The starting design is a nanobody against LolD, the ATP-binding subunit of a bacterial lipoprotein transporter.

Target: MVVARLREVSHTIADRVLFDRLSLEVAAGESVAVMGPSGTGKTTLLSVLLGLVRPESGLVEVAGRDLSSMGASARARHRAGHVGMVFQFGELLPELSAMENVMLAAMLAGRRRGPSRDDARKLLAALGIEDVGVPAGAMSGGERQRVAIARAVINRPRLVLADEPTGALDAANRDHVAELLHALPRQWSCGVVVVTHDEKVAWGADRVVTFAGGRLAGVS

Starting binder, numbered sequentially: QVQLVESGGGLVQAGGSLRLSCAASGLTFSTYAMGWFRQAPGKEREFVAAINRSNFPNYADSVKGRFTISRDNSKNTQYLQMNSLKPEDTAVYYCAALRRSFTPNLDSFDYWGQGTQVTVSS

Backbone model:
Amino acid sequence: MVVARLREVSHTIADRVLFDRLSLEVAAGESVAVMGPSGTGKTTLLSVLLGLVRPESGLVEVAGRDLSSMGASARARHRAGHVGMVFQFGELLPELSAMENVMLAAMLAGRRRGPSRDDARKLLAALGIEDVGVPAGAMSGGERQRVAIARAVINRPRLVLADEPTGALDAANRDHVAELLHALPRQWSCGVVVVTHDEKVAWGADRVVTFAGGRLAGVS
Amino acid sequence: QVQLVESGGGLVQAGGSLRLSCAASGLTFSTYAMGWFRQAPGKEREFVAAINRSNFPNYADSVKGRFTISRDNSKNTQYLQMNSLKPEDTAVYYCAALRRSFTPNLDSFDYWGQGTQVTVSS
């Protein structure tokens, strides 16, 4: 089942062509690594899938919904329920605990507090976060990324997006976080898109595509 | 029963080339990532190259640009083309298979071949 579809998407920023009839399909149960040089539009690609950037033309469909058919409030609600996101630096609220960061995502999706708290506790424990009450600002980079993964999956999204999720990590933490991300499609029946320049992280994906000339091409 | 059988090893002068092959049986080859490791006398087994199910390769820094890994799913075989060989490439080379394609670390591979000797003389 396709959980994200870009079809013939074109987009220009500040007179620079970023996408030129770009197409990509992501299925539930697969992880896809998107590689390419810095400044080629990899982060903007994720922003399009999040519904934060509206492309000039083409189809963007996420979890069965055409994003162009929705207003900003509807896209935000759709994103909250169907899309998880992992940023390079975690982007957790540093004064909030691990539990509180995860629960914020659950509450934004309209979930009930009690059952969501139980789910978050189990998820954080499974990701090796023993003390869920520690403020995120006091955590290591590897711990913050594992909490960010918990936040990304707490709502059982159809799609998880990761933007250079290991770029600030040492080799051991990079490998661990990459393993967690590439395992998500089987564990959560979701599609995963990882934007990375790290060939070792990309190797772990089910499929690798390269961003060049405003388009994506598979490696054969 | 899974079997991985390496071939193509031998003695070669520095600067020369060899092509290793690994034929696999007893598994659904297209669903596995494949790799090569090597072990020189007195050293730990180390990663050389791996190729995932989508034909995406990964190389150790010491061989990048000189070695090329490839696979032919129709023949259940992977290959390692080794060019510009150096004496420090001397080792037993092992074929390995990994069902889950997360990282090409030594501890992650499920099946191993018996190895083939590569000797590079000065």

The binder's three CDR loops surround the target's Trp203. CDR2 reaches toward the target's Val208, while CDR3 lies along the helix bearing Glu179. All structures and binding changes here are computed, not observed. Replaced residues always belong to the binder, and the residues they contact to the target.

## Design 1

Problem: The replacements are phenylalanine 56 to tyrosine, serine 101 to asparagine and phenylalanine 102 to leucine. Phe56 nestles among Met35, Ala202, Trp203, Val208 and Val219; Ser101 touches Trp203; Phe102 rests on Glu179, His182 and Ala183. Is tighter binding predicted?

Solution: No, far weaker. The variant cannot be placed reliably, so contacts offer no explanation.

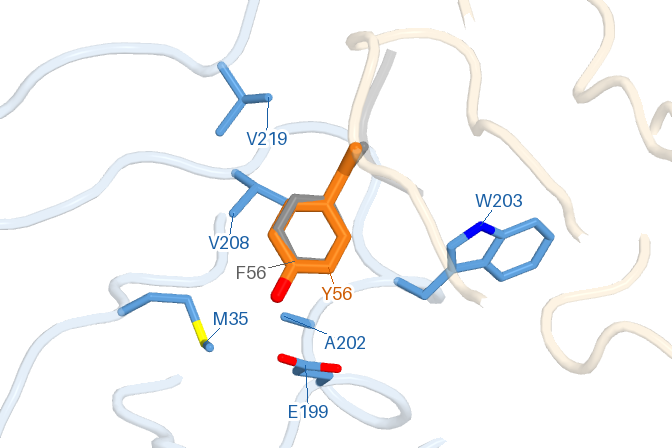
Phenylalanine 56 to tyrosine near Met35, Trp203 and Val208, with the old side chain gray, the new orange and target residues blue. In every panel, a dashed line is a polar contact in that particular model; the text counts only contacts that most of the models share.

## Design 2

Problem: Isoleucine 51 to asparagine and proline 57 to glycine alter residues that graze Trp203; phenylalanine 102 to isoleucine alters the helix contact. Would this variant be expected to beat the starting design?

Solution: Probably not; it would fall far short. Its position is again uncertain, and no single replacement can be blamed.

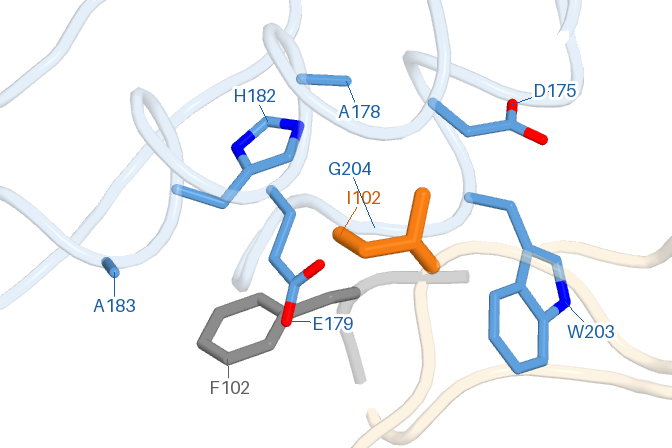
Phenylalanine 102 to isoleucine near Glu179, His182 and Ala183.

## Design 3

Problem: Phenylalanine 102 to tyrosine adds a hydroxyl to the ring lying on Glu179, His182 and Ala183. Is this a stronger predicted binder?

Solution: Yes, far stronger, and it becomes the working design. Tyr102 keeps those contacts, reaches Gly204, and hydrogen-bonds to Arg186 and, through backbone, to Glu179. The hydroxyl probably supplies a polar partner without sacrificing the ring's packing.

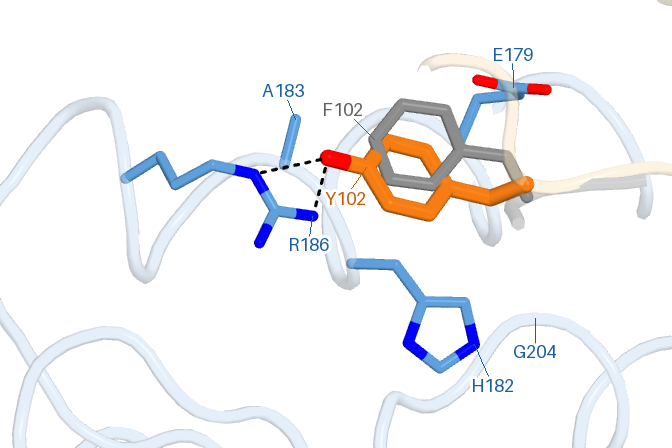
Phenylalanine 102 to tyrosine near Glu179, His182 and Arg186.

## Design 4

Problem: The replacements are asparagine 52 to methionine, tyrosine 102 to aspartate and threonine 103 to lysine. Asn52 hydrogen-bonds to the Trp203 and Ala205 backbone, Tyr102 to Arg186, and Thr103 to Glu179. Does modelled binding tighten?

Solution: No, it is far weaker, with no dependable placement. Losing both the ring and Asn52's amide may contribute.

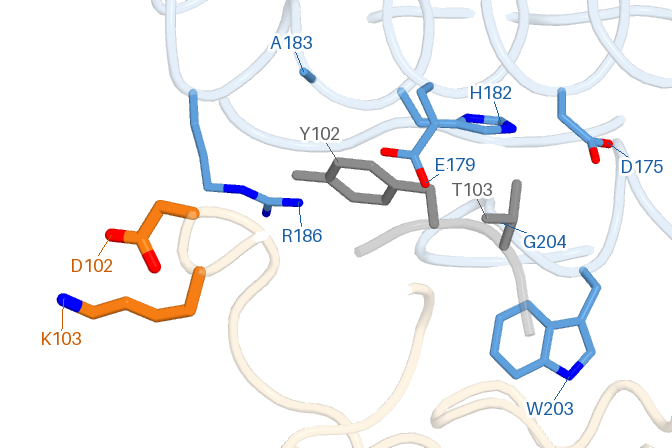
Tyrosine 102 to aspartate and threonine 103 to lysine, overlaid on the earlier pose near Glu179 and Arg186.

## Design 5

Problem: Asparagine 58 to leucine and proline 104 to valine change residues touching Trp203; Pro104 also meets Lys200. Would the pair be expected to beat the working design?

Solution: Most likely, yes, and both carry forward. Leu58 spreads across Glu199, Lys200 and Trp203, while Val104 retains only Trp203. Added nonpolar packing may outweigh the hydrogen bonds lost elsewhere.

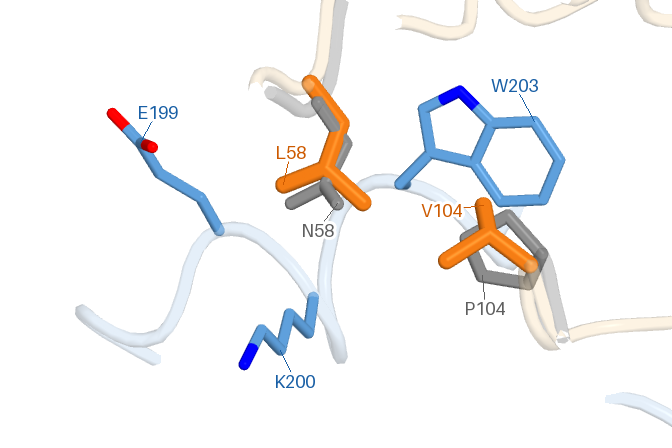
Asparagine 58 to leucine and proline 104 to valine near Glu199, Lys200 and Trp203.

## Design 6

Problem: The replacements are isoleucine 51 to valine, asparagine 52 to phenylalanine and leucine 98 to valine. Ile51 skims Trp203, Asn52 hydrogen-bonds to its backbone, and Leu98 leans against it. Is this a stronger predicted binder?

Solution: No, far weaker. Phe52 touches Trp203 but cannot supply that bond, Val98 loses contact, and the binder's Phe56 loses its backbone bond. Disrupted hydrogen bonding is a plausible cause.

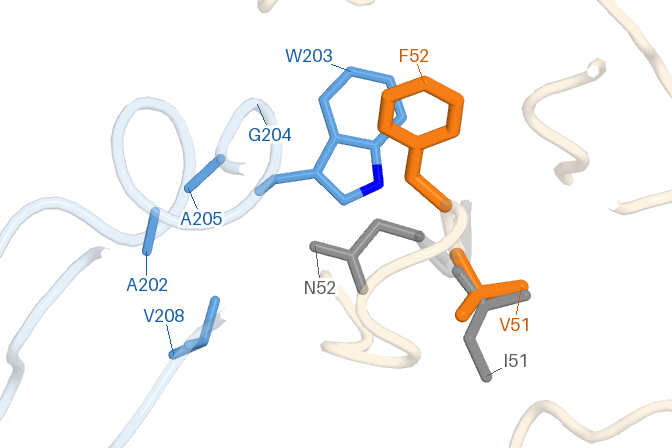
Asparagine 52 to phenylalanine and isoleucine 51 to valine near Trp203 and Ala205.

## Design 7

Problem: Tyrosine 102 to leucine removes the ring on Glu179, His182 and Ala183; aspartate 107 to glutamate changes a residue without lasting contact. Is tighter binding predicted?

Solution: No, weaker. Leu102 keeps only His182 and Glu107 stays clear, suggesting that leucine covers too little of the helix.

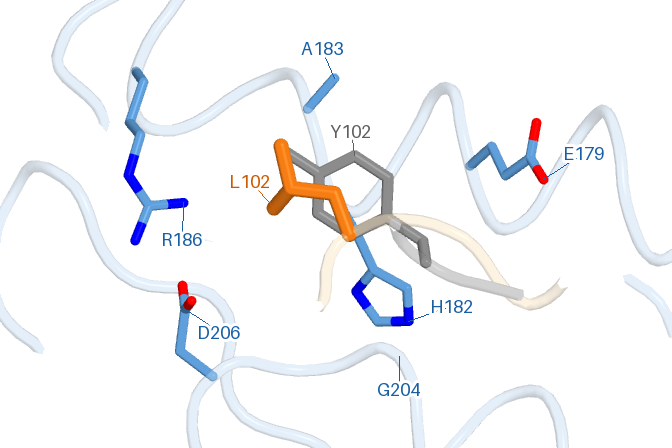
Tyrosine 102 to leucine near Glu179, His182 and Ala183.

## Design 8

Problem: The replacements are serine 54 to glycine, leucine 58 to glutamine and valine 104 to threonine. Ser54 hydrogen-bonds to the Val208 and Ser220 backbone, Leu58 spans Glu199, Lys200 and Trp203, and Val104 touches Trp203. Would this be expected to beat the working design?

Solution: Probably not; it would trail badly. Gly54 loses the bonds, and Gln58 and Thr104 touch only Trp203. Lost anchoring and greater polarity may both hurt.

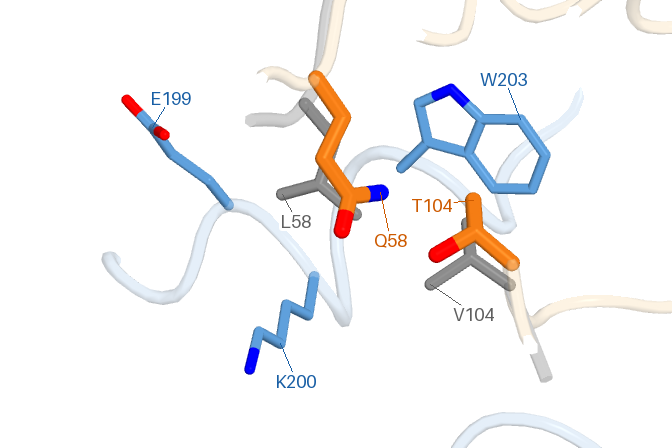
Leucine 58 to glutamine and valine 104 to threonine near Glu199, Lys200 and Trp203.

## Design 9

Problem: Alanine 33 to threonine and alanine 50 to valine enlarge residues lying against Trp203. Is this a stronger predicted binder?

Solution: No, far weaker. Both still touch Trp203, but the binder's Leu98 no longer does. The branched side chains may crowd the tryptophan.

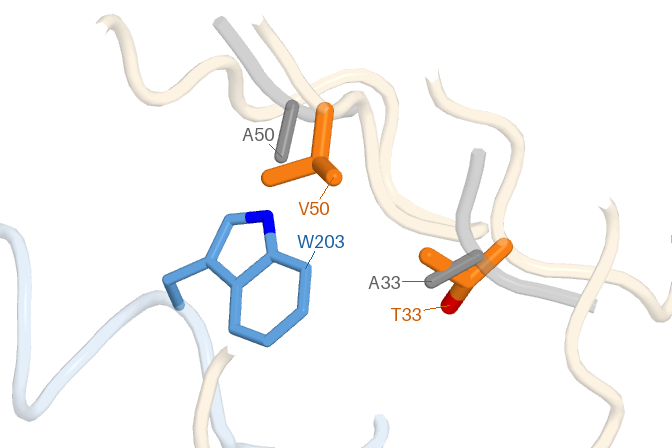
Alanine 33 to threonine and alanine 50 to valine beside Trp203.

## Design 10

Problem: Serine 54 to tyrosine puts a ring where serine bonds to the Val208 and Ser220 backbone. Does modelled binding tighten?

Solution: No, it weakens. Tyr54 rests on Asp206 instead, apparently a poor exchange for those hydrogen bonds.

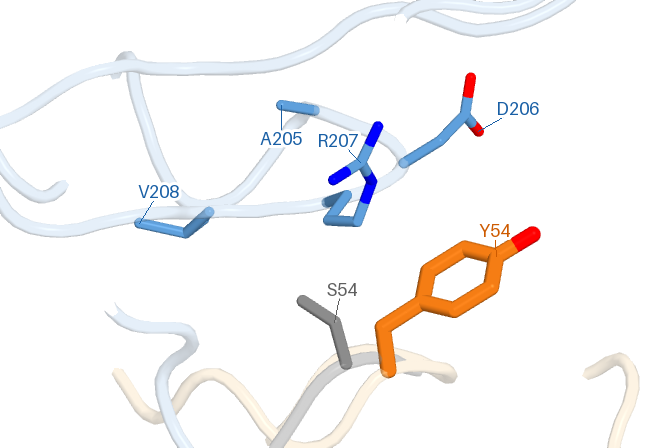
Serine 54 to tyrosine near Asp206, Arg207 and Val208.

## Design 11

Problem: The replacements are leucine 58 to methionine, tyrosine 102 to isoleucine and threonine 103 to methionine. Leu58 spans Glu199, Lys200 and Trp203, Tyr102 covers the helix, and Thr103 brushes Asp175 and Trp203. Would this be expected to beat the working design?

Solution: Probably not; it would fall far short. Met58 loses Glu199, Ile102 keeps only Glu179, and Met103 makes glancing contacts. Reduced packing is the likely cost.

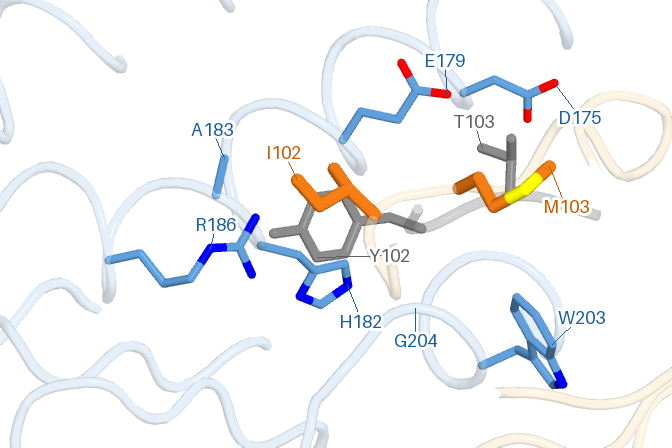
Tyrosine 102 to isoleucine and threonine 103 to methionine near Glu179, His182 and Trp203.

## Design 12

Problem: The replacements are asparagine 52 to serine, serine 54 to tyrosine and phenylalanine 56 to isoleucine. Asn52 and Ser54 bond to target backbone, while Phe56 fills the patch around Met35 and Val208. Is this a stronger predicted binder?

Solution: No, far weaker. Ser52 and Tyr54 lack those bonds, and Ile56 gains Arg207 but loses Met35, Glu199, Ala202 and Val219. The drop exceeds that from Tyr54 alone, implicating the other replacements too.

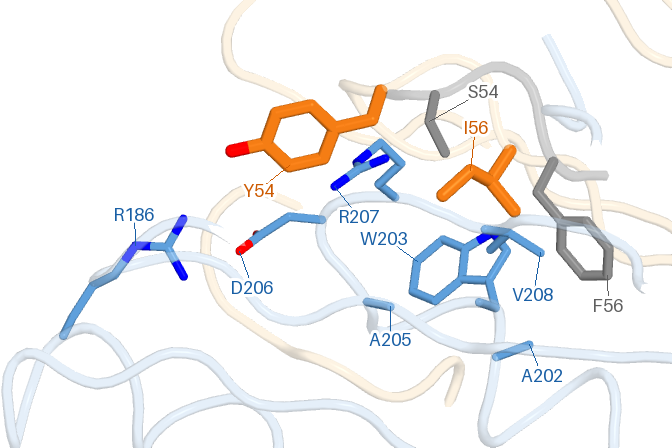
Phenylalanine 56 to isoleucine and serine 54 to tyrosine near Trp203, Asp206 and Val208.

## Design 13

Problem: The replacements are leucine 98 to alanine, serine 101 to proline and threonine 103 to serine. Leu98 lies against Trp203, which Ser101 and Thr103 only graze. Is tighter binding predicted?

Solution: Yes, and this becomes the working design. Ala98 loses contact and Ser103 stays marginal, but Pro101 settles against Trp203. Proline may also stiffen the loop, though its contribution is not isolated.

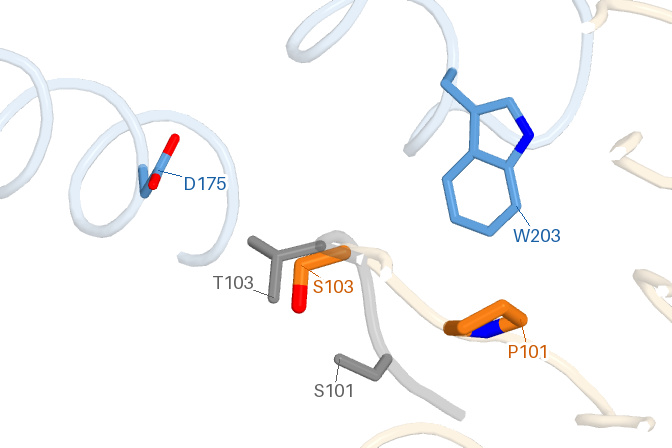
Serine 101 to proline and threonine 103 to serine near Asp175 and Trp203.

## Design 14

Problem: Threonine 31 to aspartate, asparagine 105 to lysine and aspartate 107 to glutamate change residues with no persistent contact. Would this be expected to beat the working design?

Solution: Most likely, yes, and all three are kept. Lys105 forms a salt bridge with Glu179, and the binder's Tyr102 regains its bond to Arg186. Asp31 and Glu107 make no lasting contact, so the new charge pair is a plausible explanation.

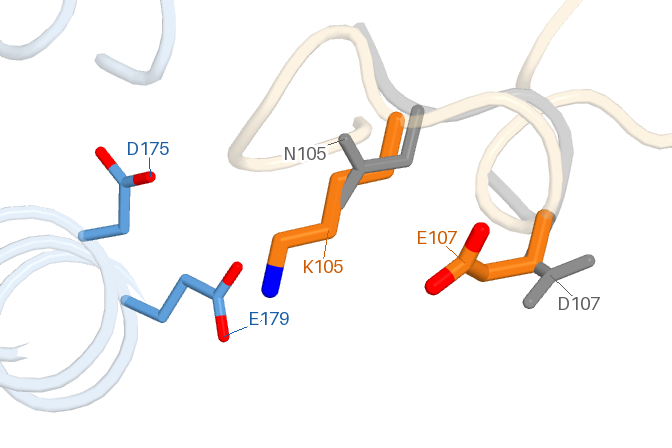
Asparagine 105 to lysine and aspartate 107 to glutamate near Asp175 and Glu179.

## What the predictions favor

Design 14 is the best overall, with a confidently modelled interface and far stronger predicted binding than the start.

Final binder: QVQLVESGGGLVQAGGSLRLSCAASGLTFSDYAMGWFRQAPGKEREFVAAINRSNFPLYADSVKGRFTISRDNSKNTQYLQMNSLKPEDTAVYYCAAARRPYSVKLESFDYWGQGTQVTVSS

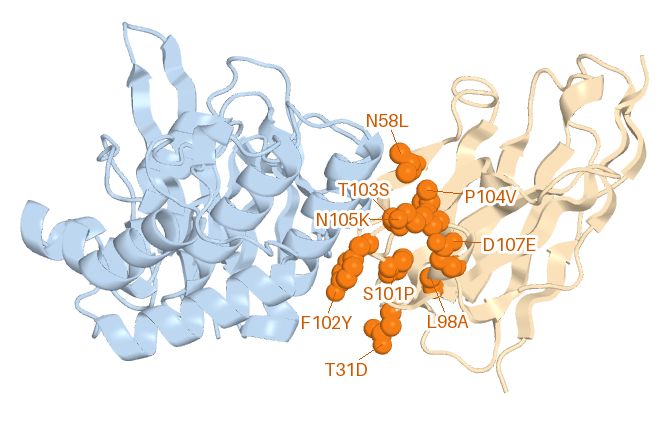
The final complex, target pale blue and binder pale orange, with changed side chains as orange spheres.

The predictions favor enclosing the target's Trp203 with small binder residues at 33 and 50 and nonpolar ones at 58, 101 and 104. Binder Phe56 covers the neighboring hydrophobic patch, while Asn52 and Ser54 hydrogen-bond to target backbone. Tyrosine at 102 has the clearest support, offering a ring for the helix and a hydroxyl for the target's Arg186. Binder Arg53, Lys64 and Lys105 pair with the target's Asp206, Glu199 and Glu179, respectively.

They disfavor tyrosine at 54 and, on the less certain evidence of combined replacements, losing the ring at 102, replacing Asn52 or Phe56, and enlarging both alanines at 33 and 50.